Side-chain swaps in a nanobody against an MbnP-like protein

The target is a copper-binding protein MbnP-like domain-containing protein from Flavobacterium album, and the sequence used here may represent a single domain of it.

Target sequence: MYLSGLCFYDKGKKVYEAPNSYYLLDINDTASLNRQLEIPEGLTYDEIRFLFGIDDTTNNEGIGSGDLDPSKGMYWAWQTGYINMKLEGATKSGKEFQFHLGGFLKPYSSFHELRFKTATRDLLEINIDIEKFVNSFSFRDIPMIMSPGEKAVLLSQKAALMFSLL

Starting nanobody (VHH), 119 residues: QVKLQESGGGLVQPGESLTLSCAVSVRSFSDLVLGWYRQAPGKQREMVASIIGGGVIHYLDSVKGRFTVSRDNTKNTVKLQMNSLKPEDTAIYYCNARRLEDFDAIDYWGQGTQVTVSS

Co-folded model of the target and the binder:
Amino acid sequence: MYLSGLCFYDKGKKVYEAPNSYYLLDINDTASLNRQLEIPEGLTYDEIRFLFGIDDTTNNEGIGSGDLDPSKGMYWAWQTGYINMKLEGATKSGKEFQFHLGGFLKPYSSFHELRFKTATRDLLEINIDIEKFVNSFSFRDIPMIMSPGEKAVLLSQKAALMFSLL
Amino acid sequence: QVKLQESGGGLVQPGESLTLSCAVSVRSFSDLVLGWYRQAPGKQREMVASIIGGGVIHYLDSVKGRFTVSRDNTKNTVKLQMNSLKPEDTAIYYCNARRLEDFDAIDYWGQGTQVTVSS
């Protein structure tokens, strides 16, 4: 999944924007889950803001590098853009499901701004409760979601409930 | 059943502030996507602000920095603080609650409250 656009706020004003802050998180790559960021010395803030997903501005700029490299498998061809979250698996009965949640064009935009109040600190721990997301479904009729659309938007809203700041 | 009741609309001068409030009658308030929509005469209804949980907030670009959405889970209310009001903010403002089901959503709407910013 992508987190991006990390910004630091104090009393409603942006006090720092992290440069090139695009983070592709992969549970199979432990290094992807631990990121280091250099911030200005003496910076104070009371809130962080970032995106779950990749915004329309970045998508409209086309193919990126680093975590945005299409070789990482999180990009749809034909100007469809970045995939914000992939969740794939199978039920106990062996029924496969794939949730590829993407899209940046209205009305099917699947990225979300997250805002967390916090004191200035050296370690930011973001909890991503995947079990909460999975438990929000019945297992009767699980569709394949492989393109932007109304269902991708709805699932991205449910997925946004996974996030909390520790 | 989800019932919504807006309050706080009125007539104001440009540059003034208003606070809209919406009381939401429901058992599982914290799980709702809550928001404010507006509809000016002859225009389509548009999303002004939405809030999911405590930290997922969207704003219409034209109100960013002027409007603030908030929710109170103990009182089951959602509020819209509208500062630096402009004549173009004149509209009927609707409270919305969206319940996310498996792969569907159910929308609930209030009756609306008029906001008029005189020119």

The site on the target includes a strand around His112 to Phe116, a loop from Phe137 to Pro143, and a helix spanning Lys151 to Leu161. The nanobody's CDR2 lies against the strand and helix, while CDR3 reaches the helix and loop. Numbering is sequential along each chain and follows no antibody scheme. All structures and binding effects below are computed, and confirming them would take experiments. Each mutant is made from, and compared with, the working design, meaning the best one so far.

Leu100Ser changes a CDR3 leucine that rests against Gln157 and Lys158 of the target helix. The variant shows a large loss of predicted affinity. It cannot be placed reliably on the target, so its contacts are unknown. Serine is probably too short and polar to cover the hydrocarbon stems of those helix side chains, and leucine stays.

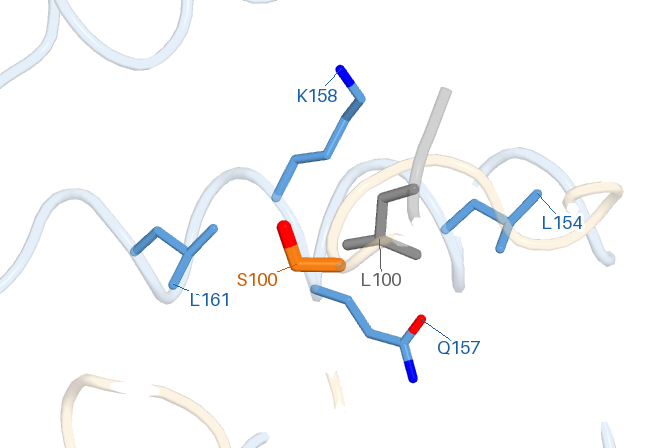
Leu100Ser laid onto the earlier design's pose near target Leu154, Gln157, Lys158 and Leu161, with the old side chain gray, the new one orange and target residues blue. Only one of the repeated predictions is pictured each time, with dashes for its possible hydrogen bonds; some don't hold up in repeat predictions, and the text doesn't count them.

Gly55His replaces a CDR2 glycine whose backbone hydrogen-bonds to that of target Arg115. This mutant is predicted to be a stronger binder than the working design. Histidine keeps the backbone pairing, adds a side-chain hydrogen bond to the Arg115 backbone and lies against target Phe116. A ring that both packs and bonds plausibly uses strand surface that glycine leaves bare. His55 joins the working design.

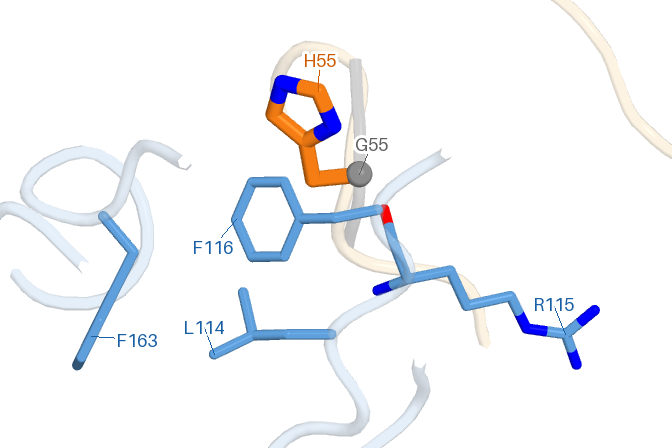
Gly55His with target Leu114, Arg115, Phe116 and Phe163.

Val33Leu lengthens a CDR1 side chain that only grazes target Gln157. After the swap, predicted affinity holds. Leucine now packs against Gln157, and binder Phe103 gains contact with target Lys151, but the added packing is apparently too modest to matter. Valine is retained.

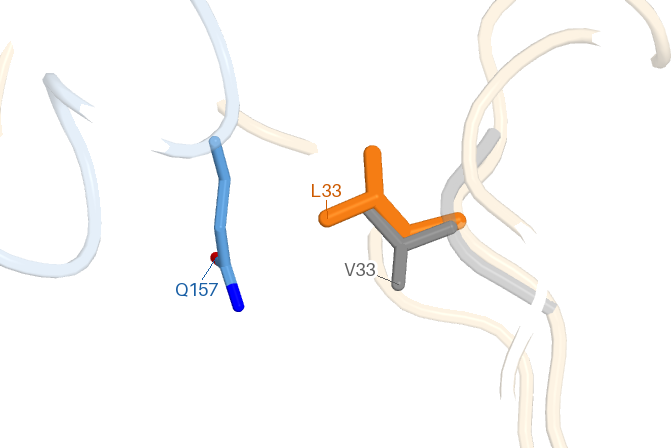
Val33Leu with target Gln157.

Asp102Lys reverses the charge of a CDR3 residue that sits against target Phe137 and Ser138 and hydrogen-bonds to the serine's side chain and backbone. In the predictions, this mutant looks like a step backward. Lysine preserves the packing but loses the hydrogen bonds, probably because its long, donor-only side chain cannot replace a short acceptor. Aspartate stays.

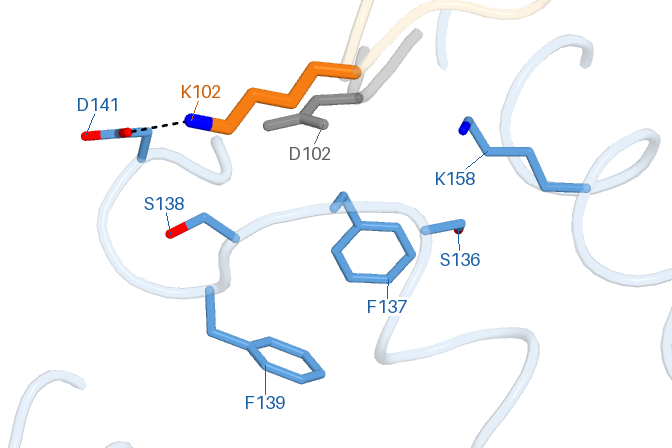
Asp102Lys with target Ser136 to Phe139, Asp141 and Lys158.

Tyr59Phe removes the hydroxyl from a CDR2 residue in marginal contact with target Arg115. Next to the working design, the variant is expected to bind about equally well. Phenylalanine is just as peripheral, although binder His55 picks up packing with target Leu114 and a hydrogen bond to the backbone of target Phe163. The hydroxyl seems to contribute little, and the swap is not kept.

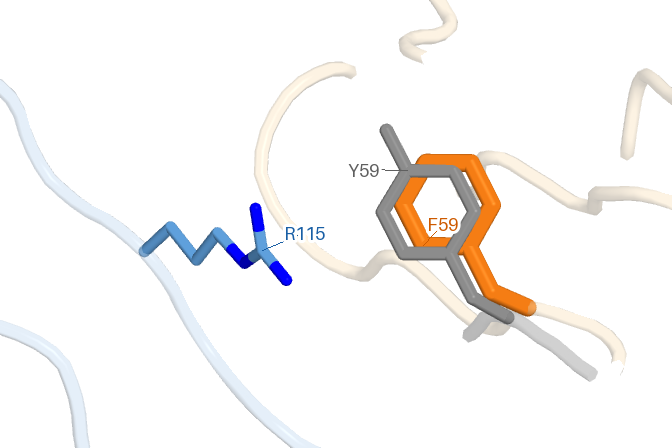
Tyr59Phe with target Arg115.

Ala105Pro alters a CDR3 alanine that brushes target Leu154. The result is a loss of predicted affinity. Proline packs against Leu154, but neighboring contacts shift. The backbone hydrogen bond to target Lys158 passes from binder Glu101 to Leu100, and binder Phe103 leaves target Phe99 while gaining packing with Lys151. The rigid ring may bend CDR3 into a poorer fit, so alanine remains.

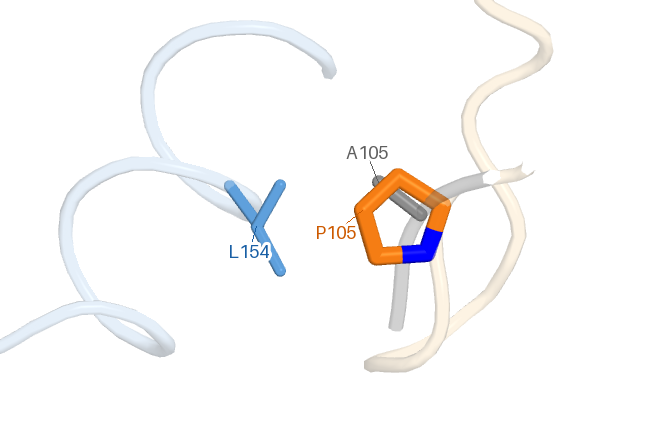
Ala105Pro with target Leu154.

Asp31Gln and Leu100Ile are made together. Asp31 in CDR1 just reaches target Leu161, while Leu100 in the working design covers target Leu154, Gln157 and Lys158. The double mutant is modelled as a similarly effective binder. Gln31 remains marginal, and Ile100 holds Leu154 and Gln157 but not Lys158. Binder Glu101 also loses its backbone bond to Lys158, and Asp102 its packing with target Phe137. A leucine-sized hydrophobe thus seems acceptable at position 100, though the effects cannot be separated. Neither swap is kept.

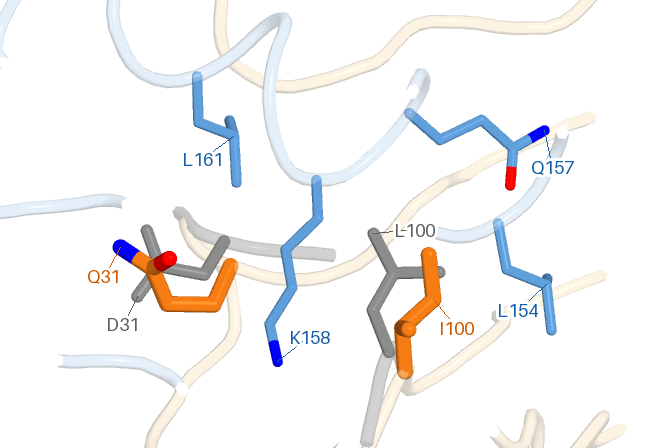
Leu100Ile and Asp31Gln with target Leu154, Gln157, Lys158 and Leu161.

Phe103Lys replaces a CDR3 ring nestled among target Phe99, Phe137, Ile142, Pro143, Ile145 and Leu155, with a backbone hydrogen bond to target Lys151. With this swap, computed affinity stays about level. Lysine keeps the backbone bond but otherwise touches only target Asp141 and Ile142. Binder Asp102 loses its bonds to target Ser138 and moves near the like-charged Asp141, while binder Val56 gains target Ala160. Attraction between lysine and Asp141 might compensate, but the contacts do not readily explain the tie. Phenylalanine stays.

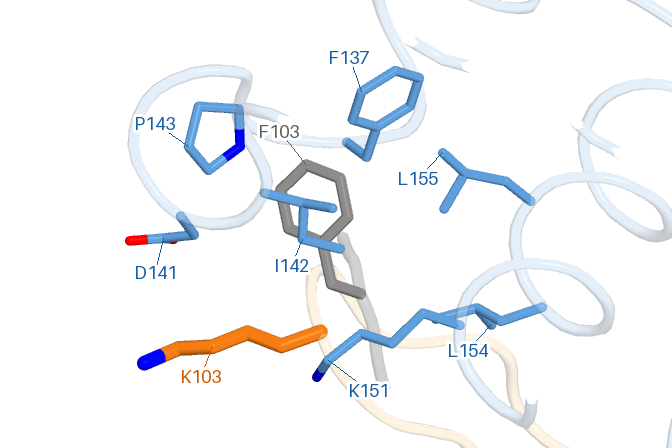
Phe103Lys with target Phe137, Asp141 to Pro143, Lys151, Leu154 and Leu155.

Ile57Leu moves the branch point of a CDR2 residue that pairs with the backbone of target Glu113 and leans on Arg115. Computationally, the mutant looks no better or worse. CDR2 nevertheless shifts, and Leu57 meets target His112 and Gln157. Binder residues 55 and 57 lose their backbone pairing, and Val56 trades target His112 and Leu114 for Arg115. New packing by His55 against target Leu114 and Arg115 may help offset these losses. The swap is not adopted.

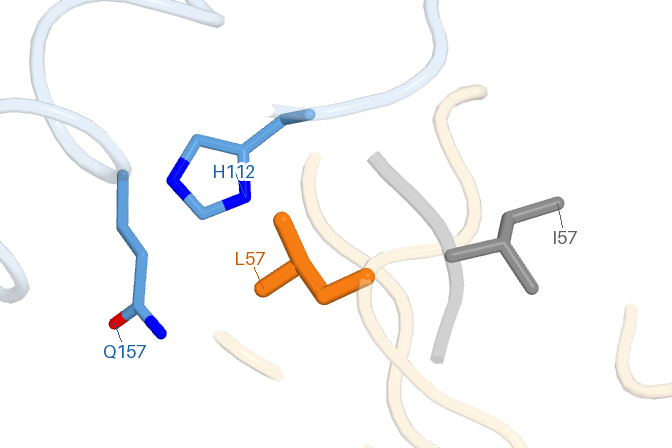
Ile57Leu with target His112 and Gln157, the old binder laid onto the new pose.

His58Asn and Phe103Tyr are combined. His58 in CDR2 hydrogen-bonds to target His112, and Phe103 occupies the hydrophobic pocket around target Phe99, Phe137 and Pro143. Compared with the working design, this variant is predicted to bind better. Asn58 keeps the His112 bond and adds one to the backbone of target Glu113. Tyr103 gives up target Ile145 and Leu155, retains the rest of the pocket and hydrogen-bonds to the backbone of target Ser138. Elsewhere, binder Arg98 bonds to target Gln157, binder Asp104 forms a salt bridge with target Lys151, and binder Val56 reaches target Ala160. The added polar contacts probably help, but neither swap can be credited alone. Both are carried forward.

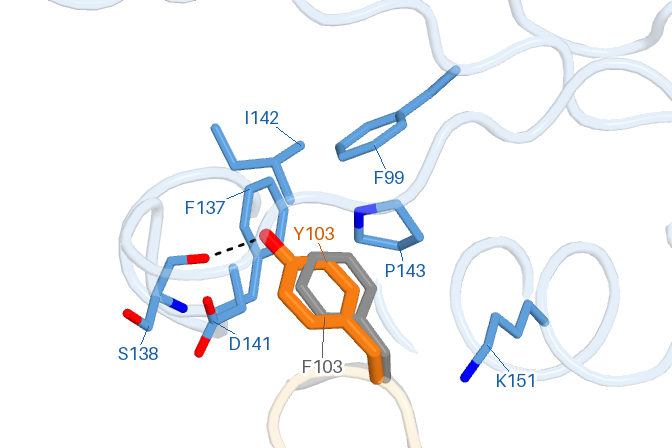
Phe103Tyr with target Phe99, Phe137, Ser138, Asp141 to Pro143 and Lys151.

Ile57Lys puts a charge on the CDR2 residue that pairs with the target Glu113 backbone and packs against Arg115. The variant shows a gain in predicted affinity. Lysine keeps the pairing, drops the Arg115 packing and makes no new steady contact, so the contacts leave the gain unexplained. Longer-range attraction to Glu113, unavailable to isoleucine or leucine, is one possibility. Lys57 enters the working design.

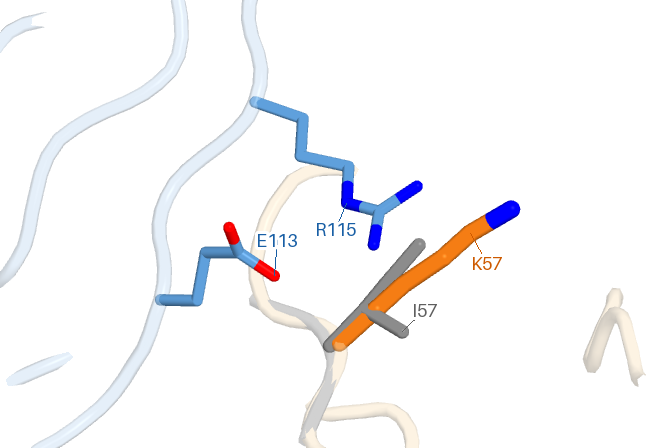
Ile57Lys with target Glu113 and Arg115.

Leu100Gln substitutes an amide for the leucine lying across target Leu154, Gln157 and Lys158. This mutant is predicted to be a far weaker binder, and no dependable bound arrangement emerges. Glutamine has the length that serine lacks, which suggests that this helix patch needs nonpolar surface as well as reach. Leucine stays.

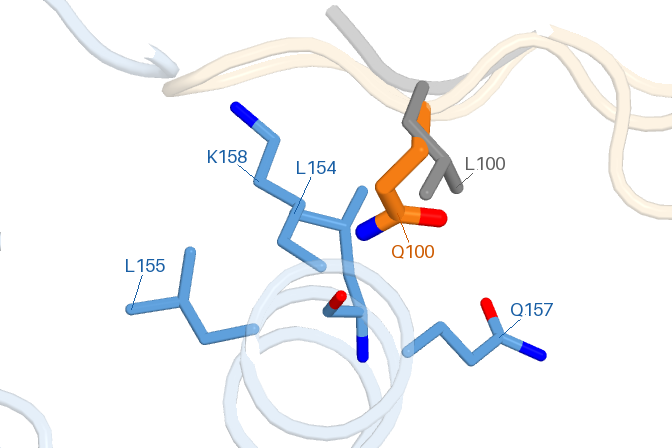
Leu100Gln laid onto the earlier design's pose near target Leu154, Leu155, Gln157 and Lys158.

Asn58Lys replaces the CDR2 amide that hydrogen-bonds to target His112 and the Glu113 backbone. As a result, predicted affinity falls sharply. Lysine finds no lasting partner, and binder His55 exchanges its side-chain bond to the target Arg115 backbone for one to Phe163. Binder Arg98 and Asp102 also lose their bonds to target Gln157 and Lys158, respectively. The position appears to suit a compact hydrogen-bonding group such as asparagine or histidine, and Asn58 remains.

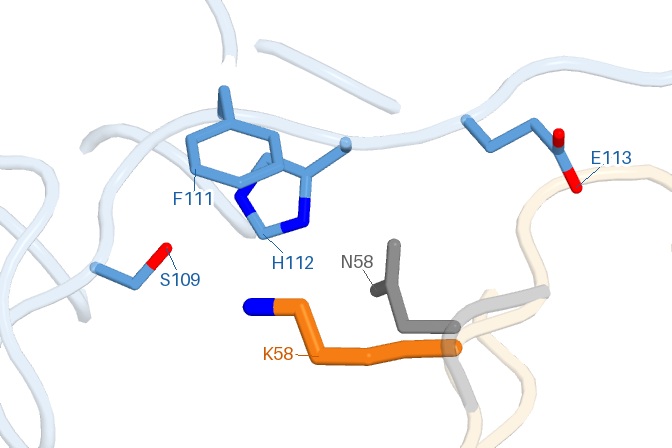
Asn58Lys with target Ser109, Phe111, His112 and Glu113.

Val56Leu and Tyr103Phe are introduced together. Val56 in CDR2 sits among target His112, Leu114 and Ala160, and Tyr103 fills the pocket while bonding to the target Ser138 backbone. By prediction, the mutant looks like a major step backward. Leu56 keeps valine's partners. Phe103 regains target Leu155 but loses Ser138, Ile142 and the backbone bond to Lys151. The bonds from binder Arg98 and Asp102 to the target helix also disappear. The missing hydroxyl, crowding at position 56, or both could be responsible, and neither swap is kept.

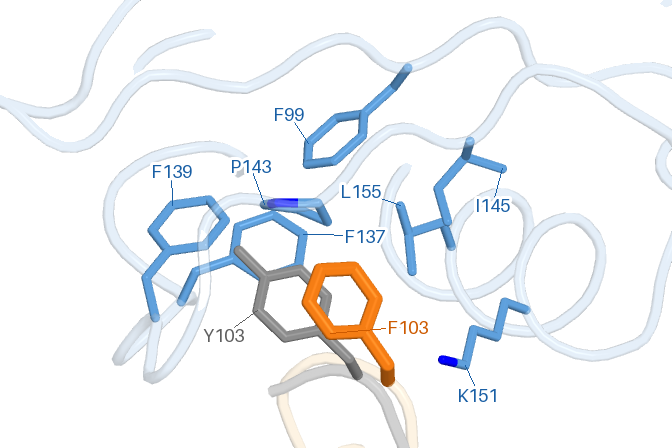
Tyr103Phe with target Phe99, Phe137, Phe139, Pro143, Ile145, Lys151 and Leu155.

Tyr103Leu removes the ring that contacts target Phe99, Phe137, Ser138, Ile142 and Pro143. Relative to the working design, this variant is expected to bind much worse. Leucine keeps the backbone bond to target Lys151 but packs only against Pro143 and Leu155, and binder Glu101 and Asp102 lose their backbone bonds to target Lys158. Since lysine earlier matched phenylalanine, hydrophobicity alone is unlikely to be the requirement. Leucine may lack both the reach of the other residues and a polar tip for the target loop. Tyrosine stays.

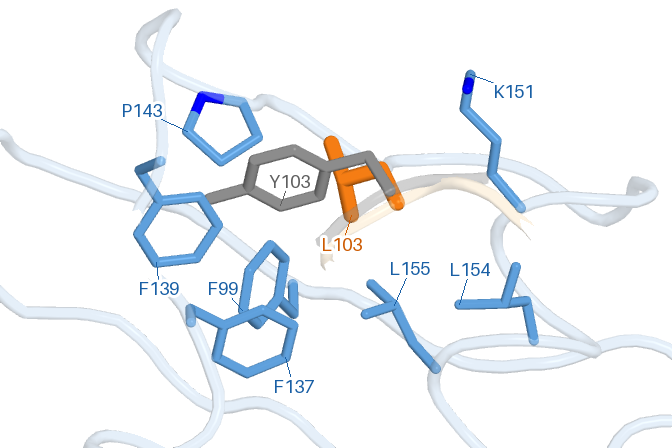
Tyr103Leu with target Phe99, Phe137, Phe139, Pro143, Lys151, Leu154 and Leu155.

Gly53Glu adds an acidic side chain where CDR2 skims target Leu161. Predicted affinity is essentially unchanged. Glutamate packs against Leu161 and forms a salt bridge with target Lys132, while binder His55 loses its side-chain bond to the target Arg115 backbone. These changes may cancel, and glycine is retained.

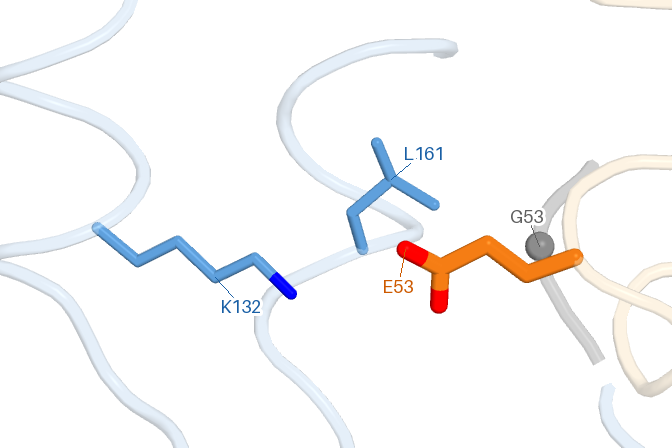
Gly53Glu with target Lys132 and Leu161.

Tyr59Trp enlarges the CDR2 ring at the fringe of target Arg115. The mutant is modelled as a weaker binder than the working design. In a shifted pose, tryptophan meets target Pro107 and binder Lys57 bonds to target Ser109. Binder His55 gains target Leu114 but loses its backbone pairing with Arg115, and binder Val56 leaves target His112 and Ala160. Unlike phenylalanine, the bulkier ring seems to pull CDR2 out of place, so tyrosine stays.

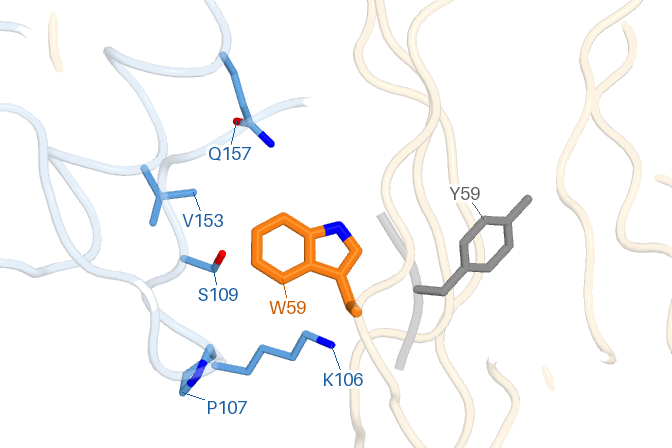
Tyr59Trp with target Lys106, Pro107, Ser109, Val153 and Gln157, the old binder laid onto the new pose.

Asn58Lys is paired with Leu100Tyr, changing both the amide bonded to target His112 and Glu113 and the leucine on target Leu154, Gln157 and Lys158. Predicted affinity drops steeply, and the mutant's position on the target is too uncertain to assign contacts. Asn58Lys alone already causes a large predicted loss, so the effect of tyrosine cannot be judged. Neither swap is kept.

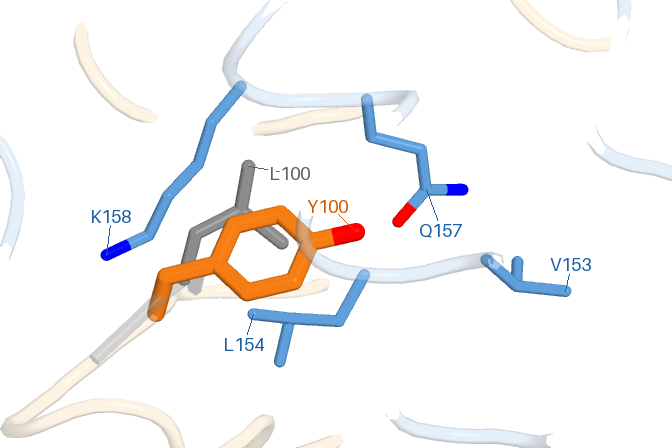
Leu100Tyr laid onto the earlier design's pose near target Val153, Leu154, Gln157 and Lys158.

The best design overall carries Gly55His, Ile57Lys, His58Asn and Phe103Tyr. It is predicted to bind far better than the starting nanobody, and its interface is modelled with confidence, although binder framework residue Asp61 lies near the like-charged target Asp56.

Final sequence: QVKLQESGGGLVQPGESLTLSCAVSVRSFSDLVLGWYRQAPGKQREMVASIIGGHVKNYLDSVKGRFTVSRDNTKNTVKLQMNSLKPEDTAIYYCNARRLEDYDAIDYWGQGTQVTVSS

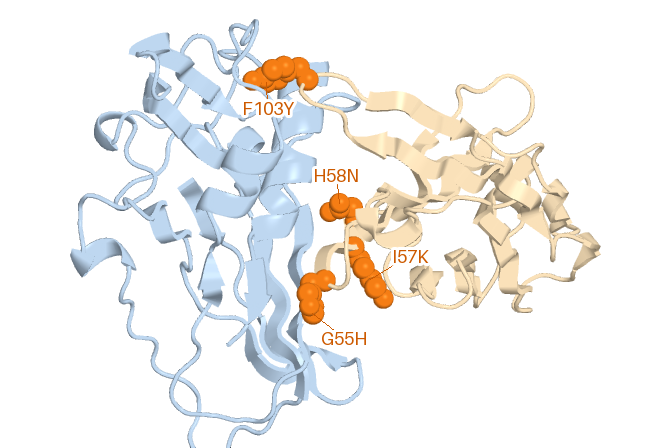
The final complex, with the target pale blue, the binder pale orange and side chains that differ from the start shown as orange spheres.

Against this target, the predictions favor a CDR2 that pairs its backbone with target Glu113 and Arg115. The preferred binder residues are histidine at 55 for packing and hydrogen bonding, lysine at 57, and a compact polar residue such as asparagine at 58, with Ile52 and Val56 supplying nonpolar contact. In CDR3 they favor a leucine-sized aliphatic residue at 100 against the target helix, aspartate at 102 beside target Ser138, and tyrosine at 103, which fills the pocket and bonds to its rim. Binder Arg98 and Asp104 add polar links to the helix. They disfavor serine or glutamine at 100, lysine at 58 or 102, leucine at 103, proline at 105, tryptophan at 59, and Leu56 combined with Phe103. Extra contacts at peripheral positions 33 and 53 bring no predicted benefit.